Side-chain changes in a helical minibinder against an IPT/TIG domain-containing protein

The site on this IPT/TIG domain-containing protein from Enhygromyxa salina poses a problem of mixed chemistry. Its strands carry aliphatic side chains alongside polar and charged ones, while its loops present prolines, small residues and exposed backbone. A binder has to cover the nonpolar surface without stranding the polar groups.

Target sequence: MLLAVSSCGPPELEVVGGSVPRSGGVELKLLGDFGGHGAVIVLIDGVPAHGAVVESPHLLRVRVPPLPRAGTVDVELSFADGARMELNEALVVRAPDVDVSP

Starting binder, 76 residues: MLAEIVEAFRRRARRVYSPEEVRRVVRTFAENVRAAAREMRREGLSDEEIRRILLRILRNFDGAFERARRRYEAEQ

Predicted structure:
């Protein structure tokens, strides 16, 4: 039975990239096994993320909302077919600092 | 149909967030459920099926709401 390749199970759930600002407004990519589960809704640290899209069977993209705190937070996914996925302490949220965005 | 799901989310959010934050998170959730419902309709699901699914998705987040509530209380 070769349902799981390289990791002996579904692709490991993980956040792509480093950190996100607490103010949000940036794109977040997740790696995992997202295909075939239907529509998805994502919470980041309990806050609904914007525009969750399964871009490919192993890639999910969302836009990070403003978040209530900095630190390492959880990401939760709930799919239309009933699947649930949790990435515990997987996203690093940076505290607001001197953000001189143009 | 979506109004009832958004209202169920609003009731949960009121227990966790300030009134200003509730308005913001509810708007985002409403956008999310509208998009999900649109996708499910394209797949041929009935309104009743979509309602049932969205309510289950909301219930699946009950743990996240409890964690957020505890954190809010700890930070005071």
């Amino acid at each position: 039975m070769l349902l799981a390749v390289s990791s002996c199970g579904p692709p490991e759930l993980e956040v792509v990239g480093g950190s996100v600002p607490r103010s949000g407004g940036v794109e977040l990519k997740l790696l995992g096994d997202f295909g075939g589960h239907g529509a998805v809704i994502v919470l980041i640290d309990g806050v609904p993320a914007h525009g969750a899209v399964v871009e490919s069977p192993h890639l999910l993209r969302v836009r990070v909302p403003p978040l209530p705190r900095a630190g390492t937070v959880d990401v939760e996914l709930s799919f239309a077919d009933g699947a649930r996925m949790e990435l515990n302490e997987a996203l690093v949220v940076r505290a607001p600092d001197v953000d001189v965005s143009p | 149909m979506l109004a009832e799901i958004v209202e169920a989310f609003r009731r949960r959010a009121r227990r966790v967030y300030s009134p200003e934050e509730v308005r913001r998170v509810v708007r985002t959730f409403a956008e999310n459920v509208r998009a999900a419902a649109r996708e499910m309709r394209r797949e041929g699901l009935s309104d009743e099926e979509i309602r049932r699914i969205l309510l289950r998705i909301l219930r699946n987040f009950d743990g996240a709401f409890e964690r957020a509530r505890r954190r809010y209380e700890a930070e005071q």

In the starting design, helix 2 lies against target Ile41, Pro48 and His50, and helix 3 crosses the strands bearing target Ile41, Leu43, Glu76 and Ser78. All structures here are computed, and the effect of each mutation is inferred from prediction rather than measured. Mutations are always in the binder, and each design is built from, and compared with, the best design so far.

1. Asn32 to Met, Arg56 to Phe and Phe61 to Ile give a large predicted loss of affinity. Originally, Asn32 and Arg56 hydrogen-bond to the backbone of target Ala49 and Ala80, respectively, and Phe61 covers target Ile41, Leu43, Glu76 and Ser78. The mutant cannot be placed reliably, so lost hydrogen bonds and thinner packing are only possible explanations.

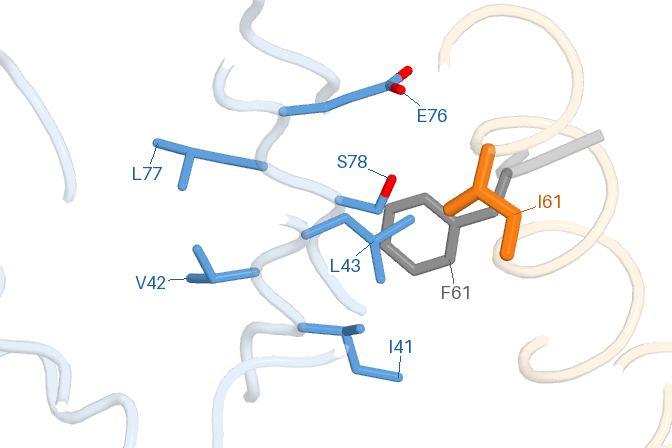
Phe61 to Ile near target Ile41, Leu43 and Glu76, with the old side chain gray, the new one orange and target residues blue. Here and below, any dashes link polar atoms that lie close in one sampled model; the text counts only contacts that most of the models share.

2. Val25 to Leu, Ile53 to Leu and Ala64 to Asn are expected to reduce affinity sharply. Leu25 reaches target Val47 as well as Pro48, Leu53 stays on target Ala80, and Asn64 adds hydrogen bonds to target Gly46 and Glu76. However, binder Asn32 leaves target Ile41 and binder Arg56 loses its backbone bond, suggesting that the new contacts disturb the existing fit.

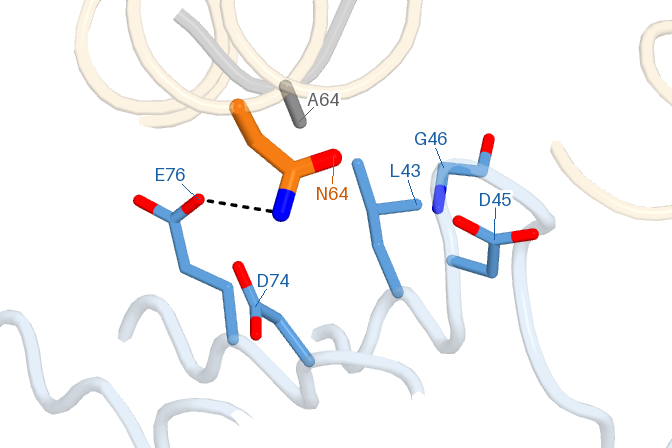
Ala64 to Asn beside target Leu43, Gly46 and Glu76.

3. Val25 to Asn and Glu39 to Gln bring a predicted gain. These helix 2 positions keep their partners, target Pro48 and Ala39, while binder Tyr17 settles against target Gly46 and binder Phe65 against target Leu43. Closer seating may explain the gain, though neither mutation is tested alone. Both are carried forward.

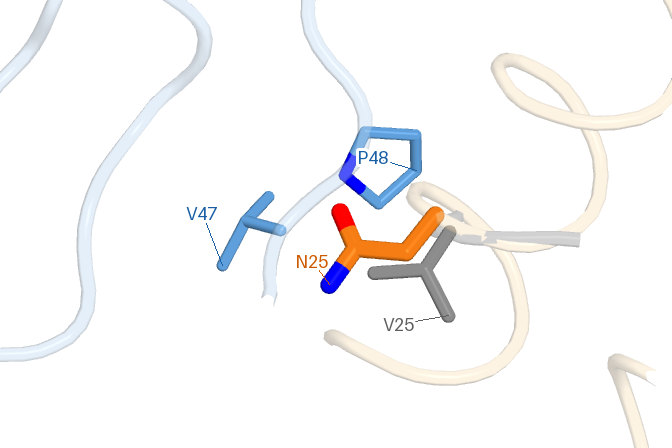
Val25 to Asn beside target Val47 and Pro48.

4. Asn32 to Tyr, Arg56 to Gln and Arg71 to Asp produce a large predicted loss. Asp71 might have relieved repulsion between binder Arg71 and target Arg69, but the other mutations replace side chains that bond to the target backbone. No dependable binding geometry emerges, which leaves the cause uncertain.

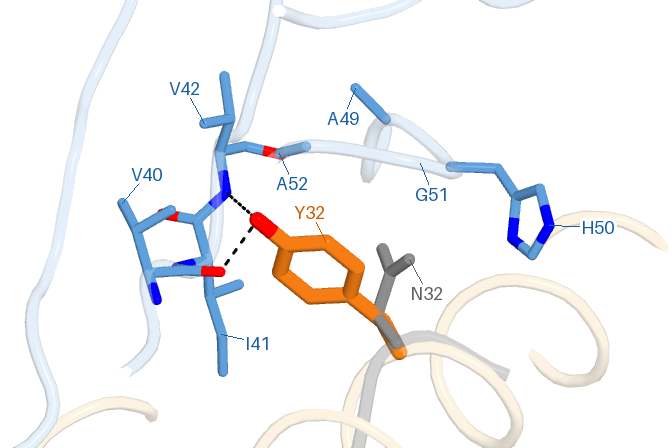
Asn32 to Tyr near target Ile41, Ala49 and His50.

5. With Asn25 to Glu and Phe61 to Leu, predicted affinity is essentially unchanged. Glu25 extends to target Val47, and Leu61 retains the ring's partners except target Leu77, although binder Asn60 loses its hydrogen bond to target Ser78. Leucine apparently supplies much of the same nonpolar cover. Neither mutation is kept.

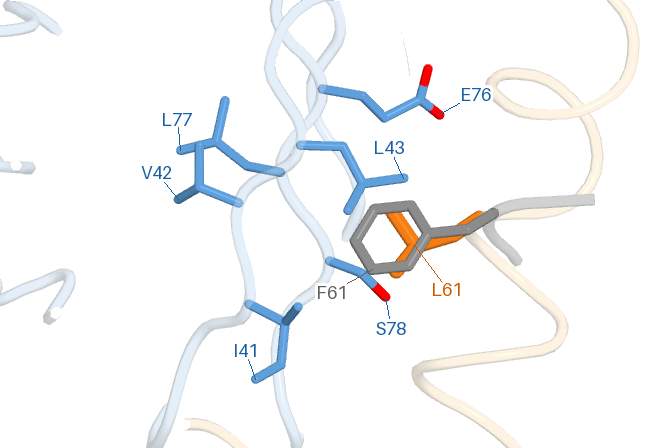
Phe61 to Leu with target Ile41, Leu43, Leu77 and Ser78.

6. Glu75 to Lys makes no appreciable difference to predicted affinity. Glu75, at the end of helix 3, rests against target Arg69, whereas lysine finds no lasting partner. That peripheral contact seems to contribute little despite its complementary charges, and Glu75 stays.

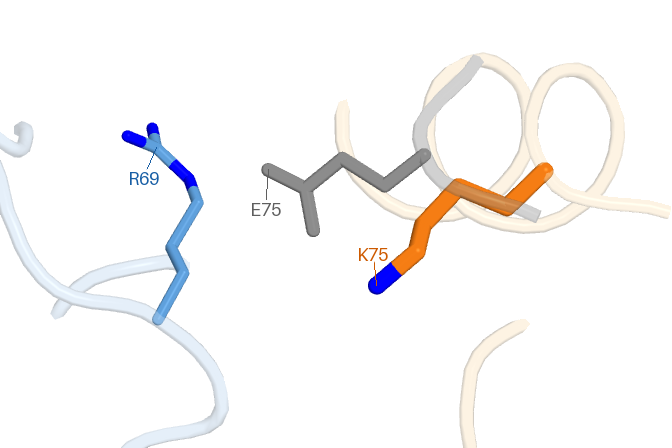
Glu75 to Lys near target Arg69.

7. Asn32 to Trp and Phe65 to His are expected to reduce affinity greatly. Trp32 bonds to the backbone of target Val40 instead of Ala49, and His65 leaves target Leu43 to bond with target Gly46. Binder Phe29 also loses its packing against target Ile41 and Pro48, perhaps because the bulky indole displaces helix 2.

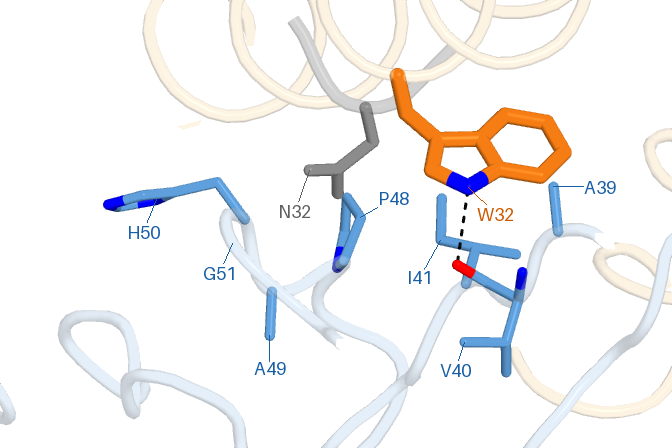
Asn32 to Trp among target Val40, Ile41, Pro48 and Ala49.

8. Tyr72 to Arg is expected to enhance affinity. The tyrosine, on helix 3, lies against target Pro68, which arginine only grazes, and binder Met40 loses contact with target Ala80. These contacts do not explain the gain, though added positive charge may suit a site with several acidic residues. Arg72 is carried forward.

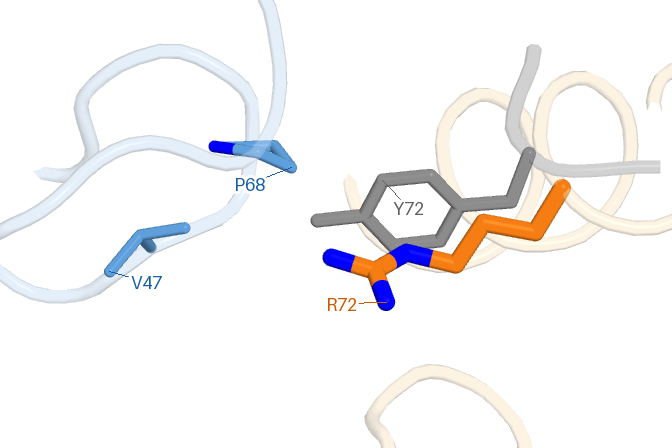
Tyr72 to Arg near target Val47 and Pro68.

9. Phe9 to Leu and Arg24 to His lead to a predicted loss. From helix 1, Leu9 no longer reaches target Pro48, and on helix 2, His24 merely brushes target His50 and Pro66, where arginine packed against the latter. Both replacements may be too short to cover these prolines.

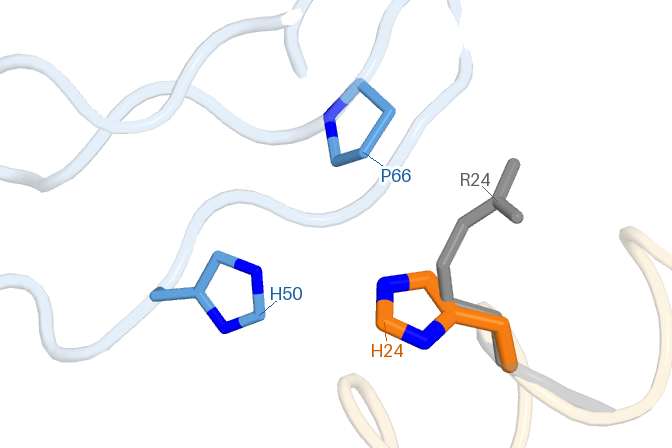
Arg24 to His near target His50 and Pro66.

10. For Glu31 to Gln, Ile53 to Val and Phe65 to Tyr, the prediction is reduced affinity. Position 31 gives up a marginal contact with target His50, while Val53 and Tyr65 remain on target Ala80 and Leu43. The contacts offer little explanation, although a hydroxyl beside nonpolar Leu43 could be unfavorable.

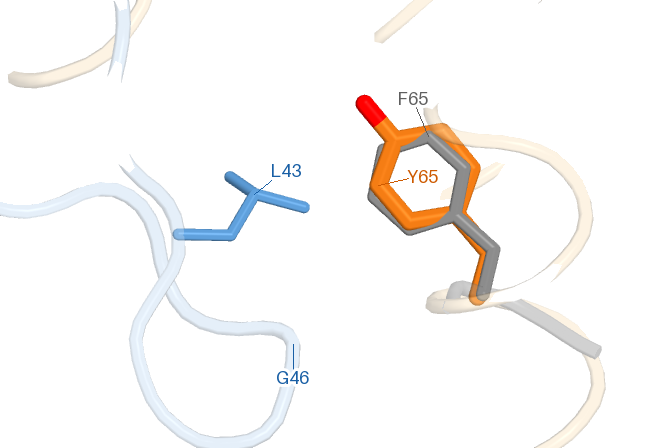
Phe65 to Tyr beside target Leu43 and Gly46.

11. Leu2 to Met, Glu21 to Phe and Phe65 to Leu yield a predicted gain. Neither Met2 nor Phe21 touches the target consistently, while Leu65 takes over the packing against target Leu43. The backbone of binder Asn60 gains a hydrogen bond to target Arg84, and binder Phe61 leaves target Leu77. Leucine may fit more easily than the ring, but its effect is not isolated. All three mutations are carried forward.

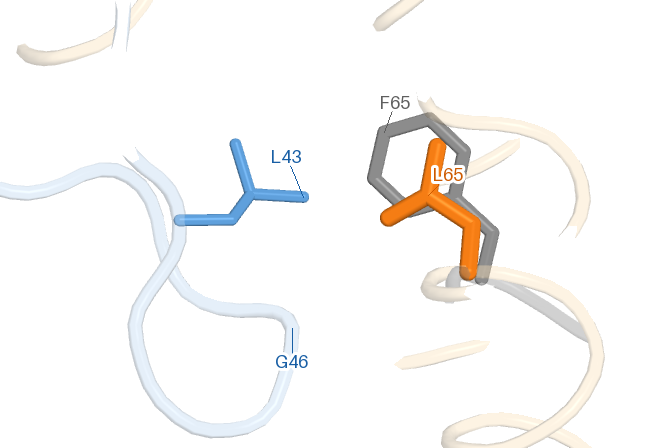
Phe65 to Leu beside target Leu43 and Gly46.

12. Asn25 to Tyr, Asn60 to Thr and Phe61 to Val cause a large predicted loss. Thr60 lacks the hydrogen bonds to target Ser78 and Arg84, and Val61 keeps only target Leu43, which binder Leu65 now abandons. Tyr25 bonds to the backbone of target Pro66, but this apparently cannot offset the looser seating of helix 3.

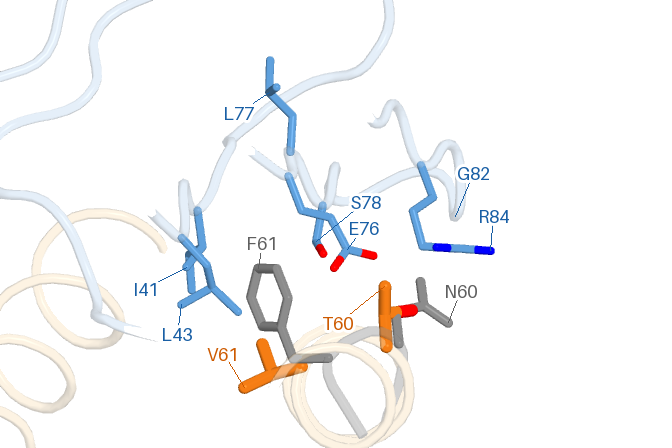
Asn60 to Thr and Phe61 to Val with target Ile41, Leu43, Ser78 and Arg84.

13. Asn25 to Glu, now on its own, is expected to reduce affinity. As in design 5, glutamate touches target Val47 in addition to Pro48, and contacts appear elsewhere, here including a salt bridge from binder Arg71 to target Asp74. Added contacts do not account for a loss; the cost may lie in placing a carboxylate against nonpolar residues.

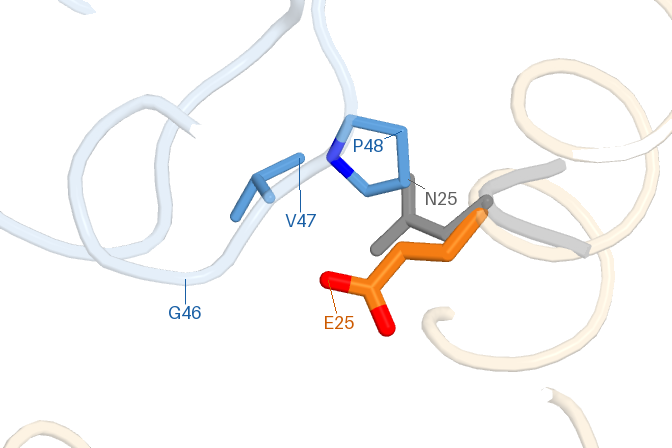
Asn25 to Glu near target Gly46, Val47 and Pro48.

14. Ile57 to Trp gives a large predicted loss. On helix 3, isoleucine sits against target Ile41, Ser78 and Phe79. Tryptophan keeps these, adds target Ala39 and Val40, and bonds to the Phe79 backbone. Yet binder Asn60 loses its bond to target Arg84 and binder Phe61 leaves target Glu76, suggesting that the large ring pushes its neighbors out of position.

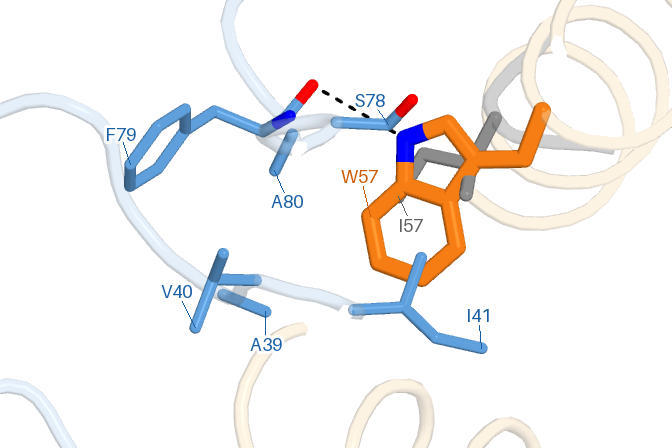
Ile57 to Trp among target Ala39, Ile41, Ser78 and Phe79.

15. Arg24 to Ser, Asn25 to Phe and Ile57 to Phe are expected to reduce affinity substantially. Ser24 loses target Pro66, while Phe25 and Phe57 spread onto target Val47 and Ala80, respectively. Binder Tyr17 shifts from target Gly46 to Asp45, and the bond from binder Asn60 to target Arg84 again disappears. Crowding at position 57 would agree with design 14, but the other mutations may contribute.

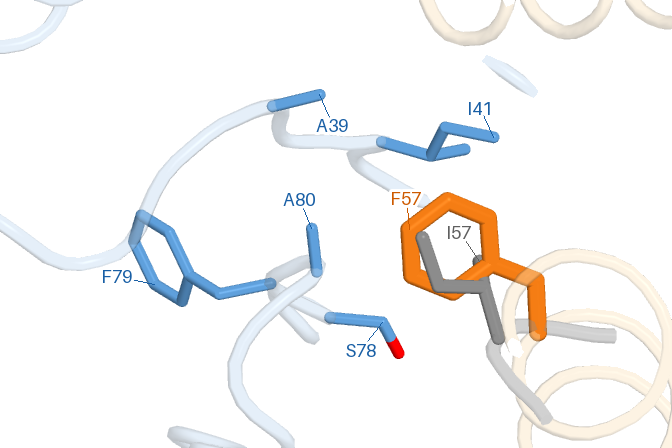
Ile57 to Phe among target Ile41, Ser78, Phe79 and Ala80.

16. Glu31 to Asn is predicted to be about neutral. The shorter side chain loses the hydrogen bond to target His50, but binder Thr28, a helical turn away, bonds to that histidine instead and may compensate. The best design so far retains Glu31.

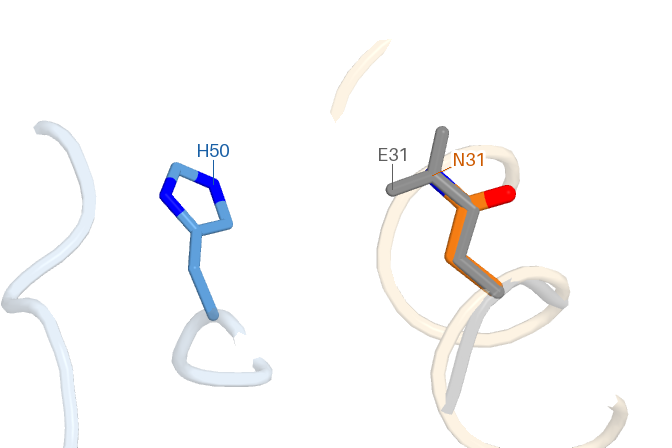
Glu31 to Asn near target His50.

17. Tyr17 to Phe, Arg24 to Glu and Glu43 to Asp result in a predicted loss. In the binder's loop, Phe17 still lies against target Gly46 and Val47 and adds Pro68, but has no hydroxyl to bond to the Gly46 backbone. Glu24 loses target Pro66, and Asp43 a faint contact with target Gly38. The missing hydrogen bond and proline contact are both plausible causes.

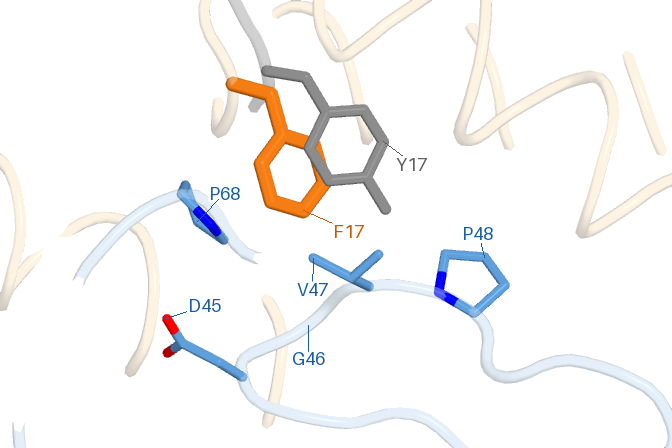
Tyr17 to Phe near target Gly46, Val47 and Pro68.

18. Phe9 to Tyr and Leu65 to Phe are expected to reduce affinity. Tyr9 remains on target Pro48, whereas the restored Phe65 leaves target Leu43 and only skims Gly46. Together with design 11, this suggests a preference for leucine at position 65, although the Tyr9 hydroxyl may also carry a cost.

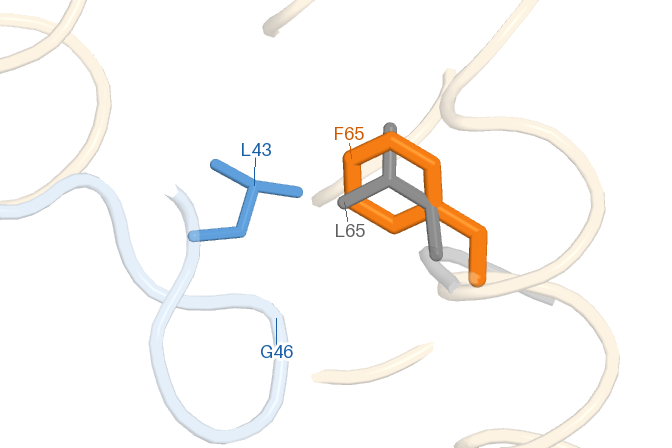
Leu65 to Phe beside target Leu43 and Gly46.

19. Phe29 to Val produces a large predicted loss. From helix 2, the ring spans target Ile41 and Pro48, but valine reaches only the proline, and binder Asn60 loses its bond to target Arg84. Since this is the only mutation, the nonpolar bridge between the target's strand and loop appears important.

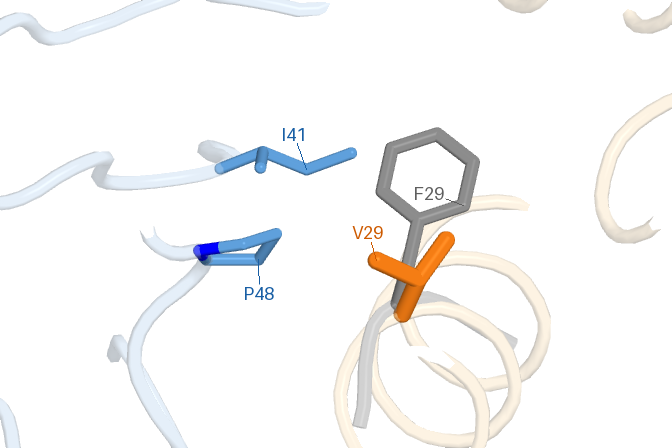
Phe29 to Val with target Ile41 and Pro48.

Design 11 is the best overall, with a large predicted gain in affinity over the start and a confidently modelled interface. It carries Leu2 to Met, Glu21 to Phe, Val25 to Asn, Glu39 to Gln, Phe65 to Leu and Tyr72 to Arg.

Final sequence: MMAEIVEAFRRRARRVYSPEFVRRNVRTFAENVRAAARQMRREGLSDEEIRRILLRILRNFDGALERARRRREAEQ

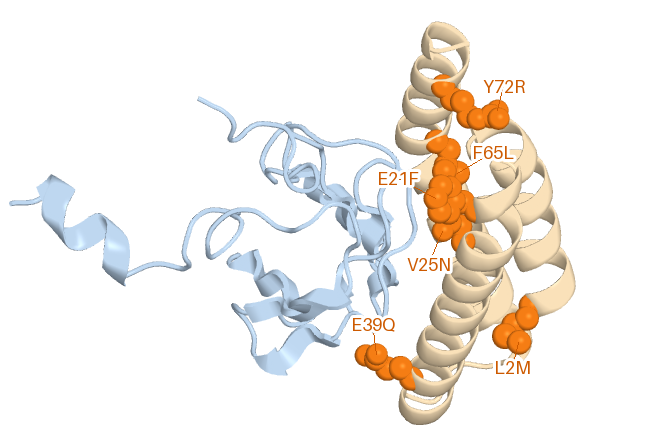
The final complex, with the target pale blue, the binder pale orange and side chains that differ from the start as orange spheres.

The predictions favor a closely fitted nonpolar core over target Ile41, Leu43 and Pro48. Single mutations give the clearest guidance: binder position 29 prefers phenylalanine to the smaller valine, and position 57 prefers isoleucine to the bulkier tryptophan. Combined mutations point less firmly to Phe9, Leu65 and phenylalanine at 61, where leucine seems tolerated but isoleucine and valine appear only in designs with large predicted losses.

Around that core, the predictions favor keeping the hydrogen bonds from binder Tyr17, Asn32 and Arg56 to the target's loop backbone, and from binder Asn60 to target Ser78 and Arg84, along with the long Arg24 against target Pro66. These binder residues are changed only in combinations, and the salt bridge from binder Arg67 to target Glu76 is untested. Small, neutral asparagine is favored at binder position 25 and arginine at 72, while positions 31 and 75 tolerate the single mutations tried. The changes to avoid are aromatic bulk at 25, 32 or 57, a carboxylate at 25 and a small side chain at 29. Extra contacts alone do not ensure higher predicted affinity, particularly when they displace existing ones.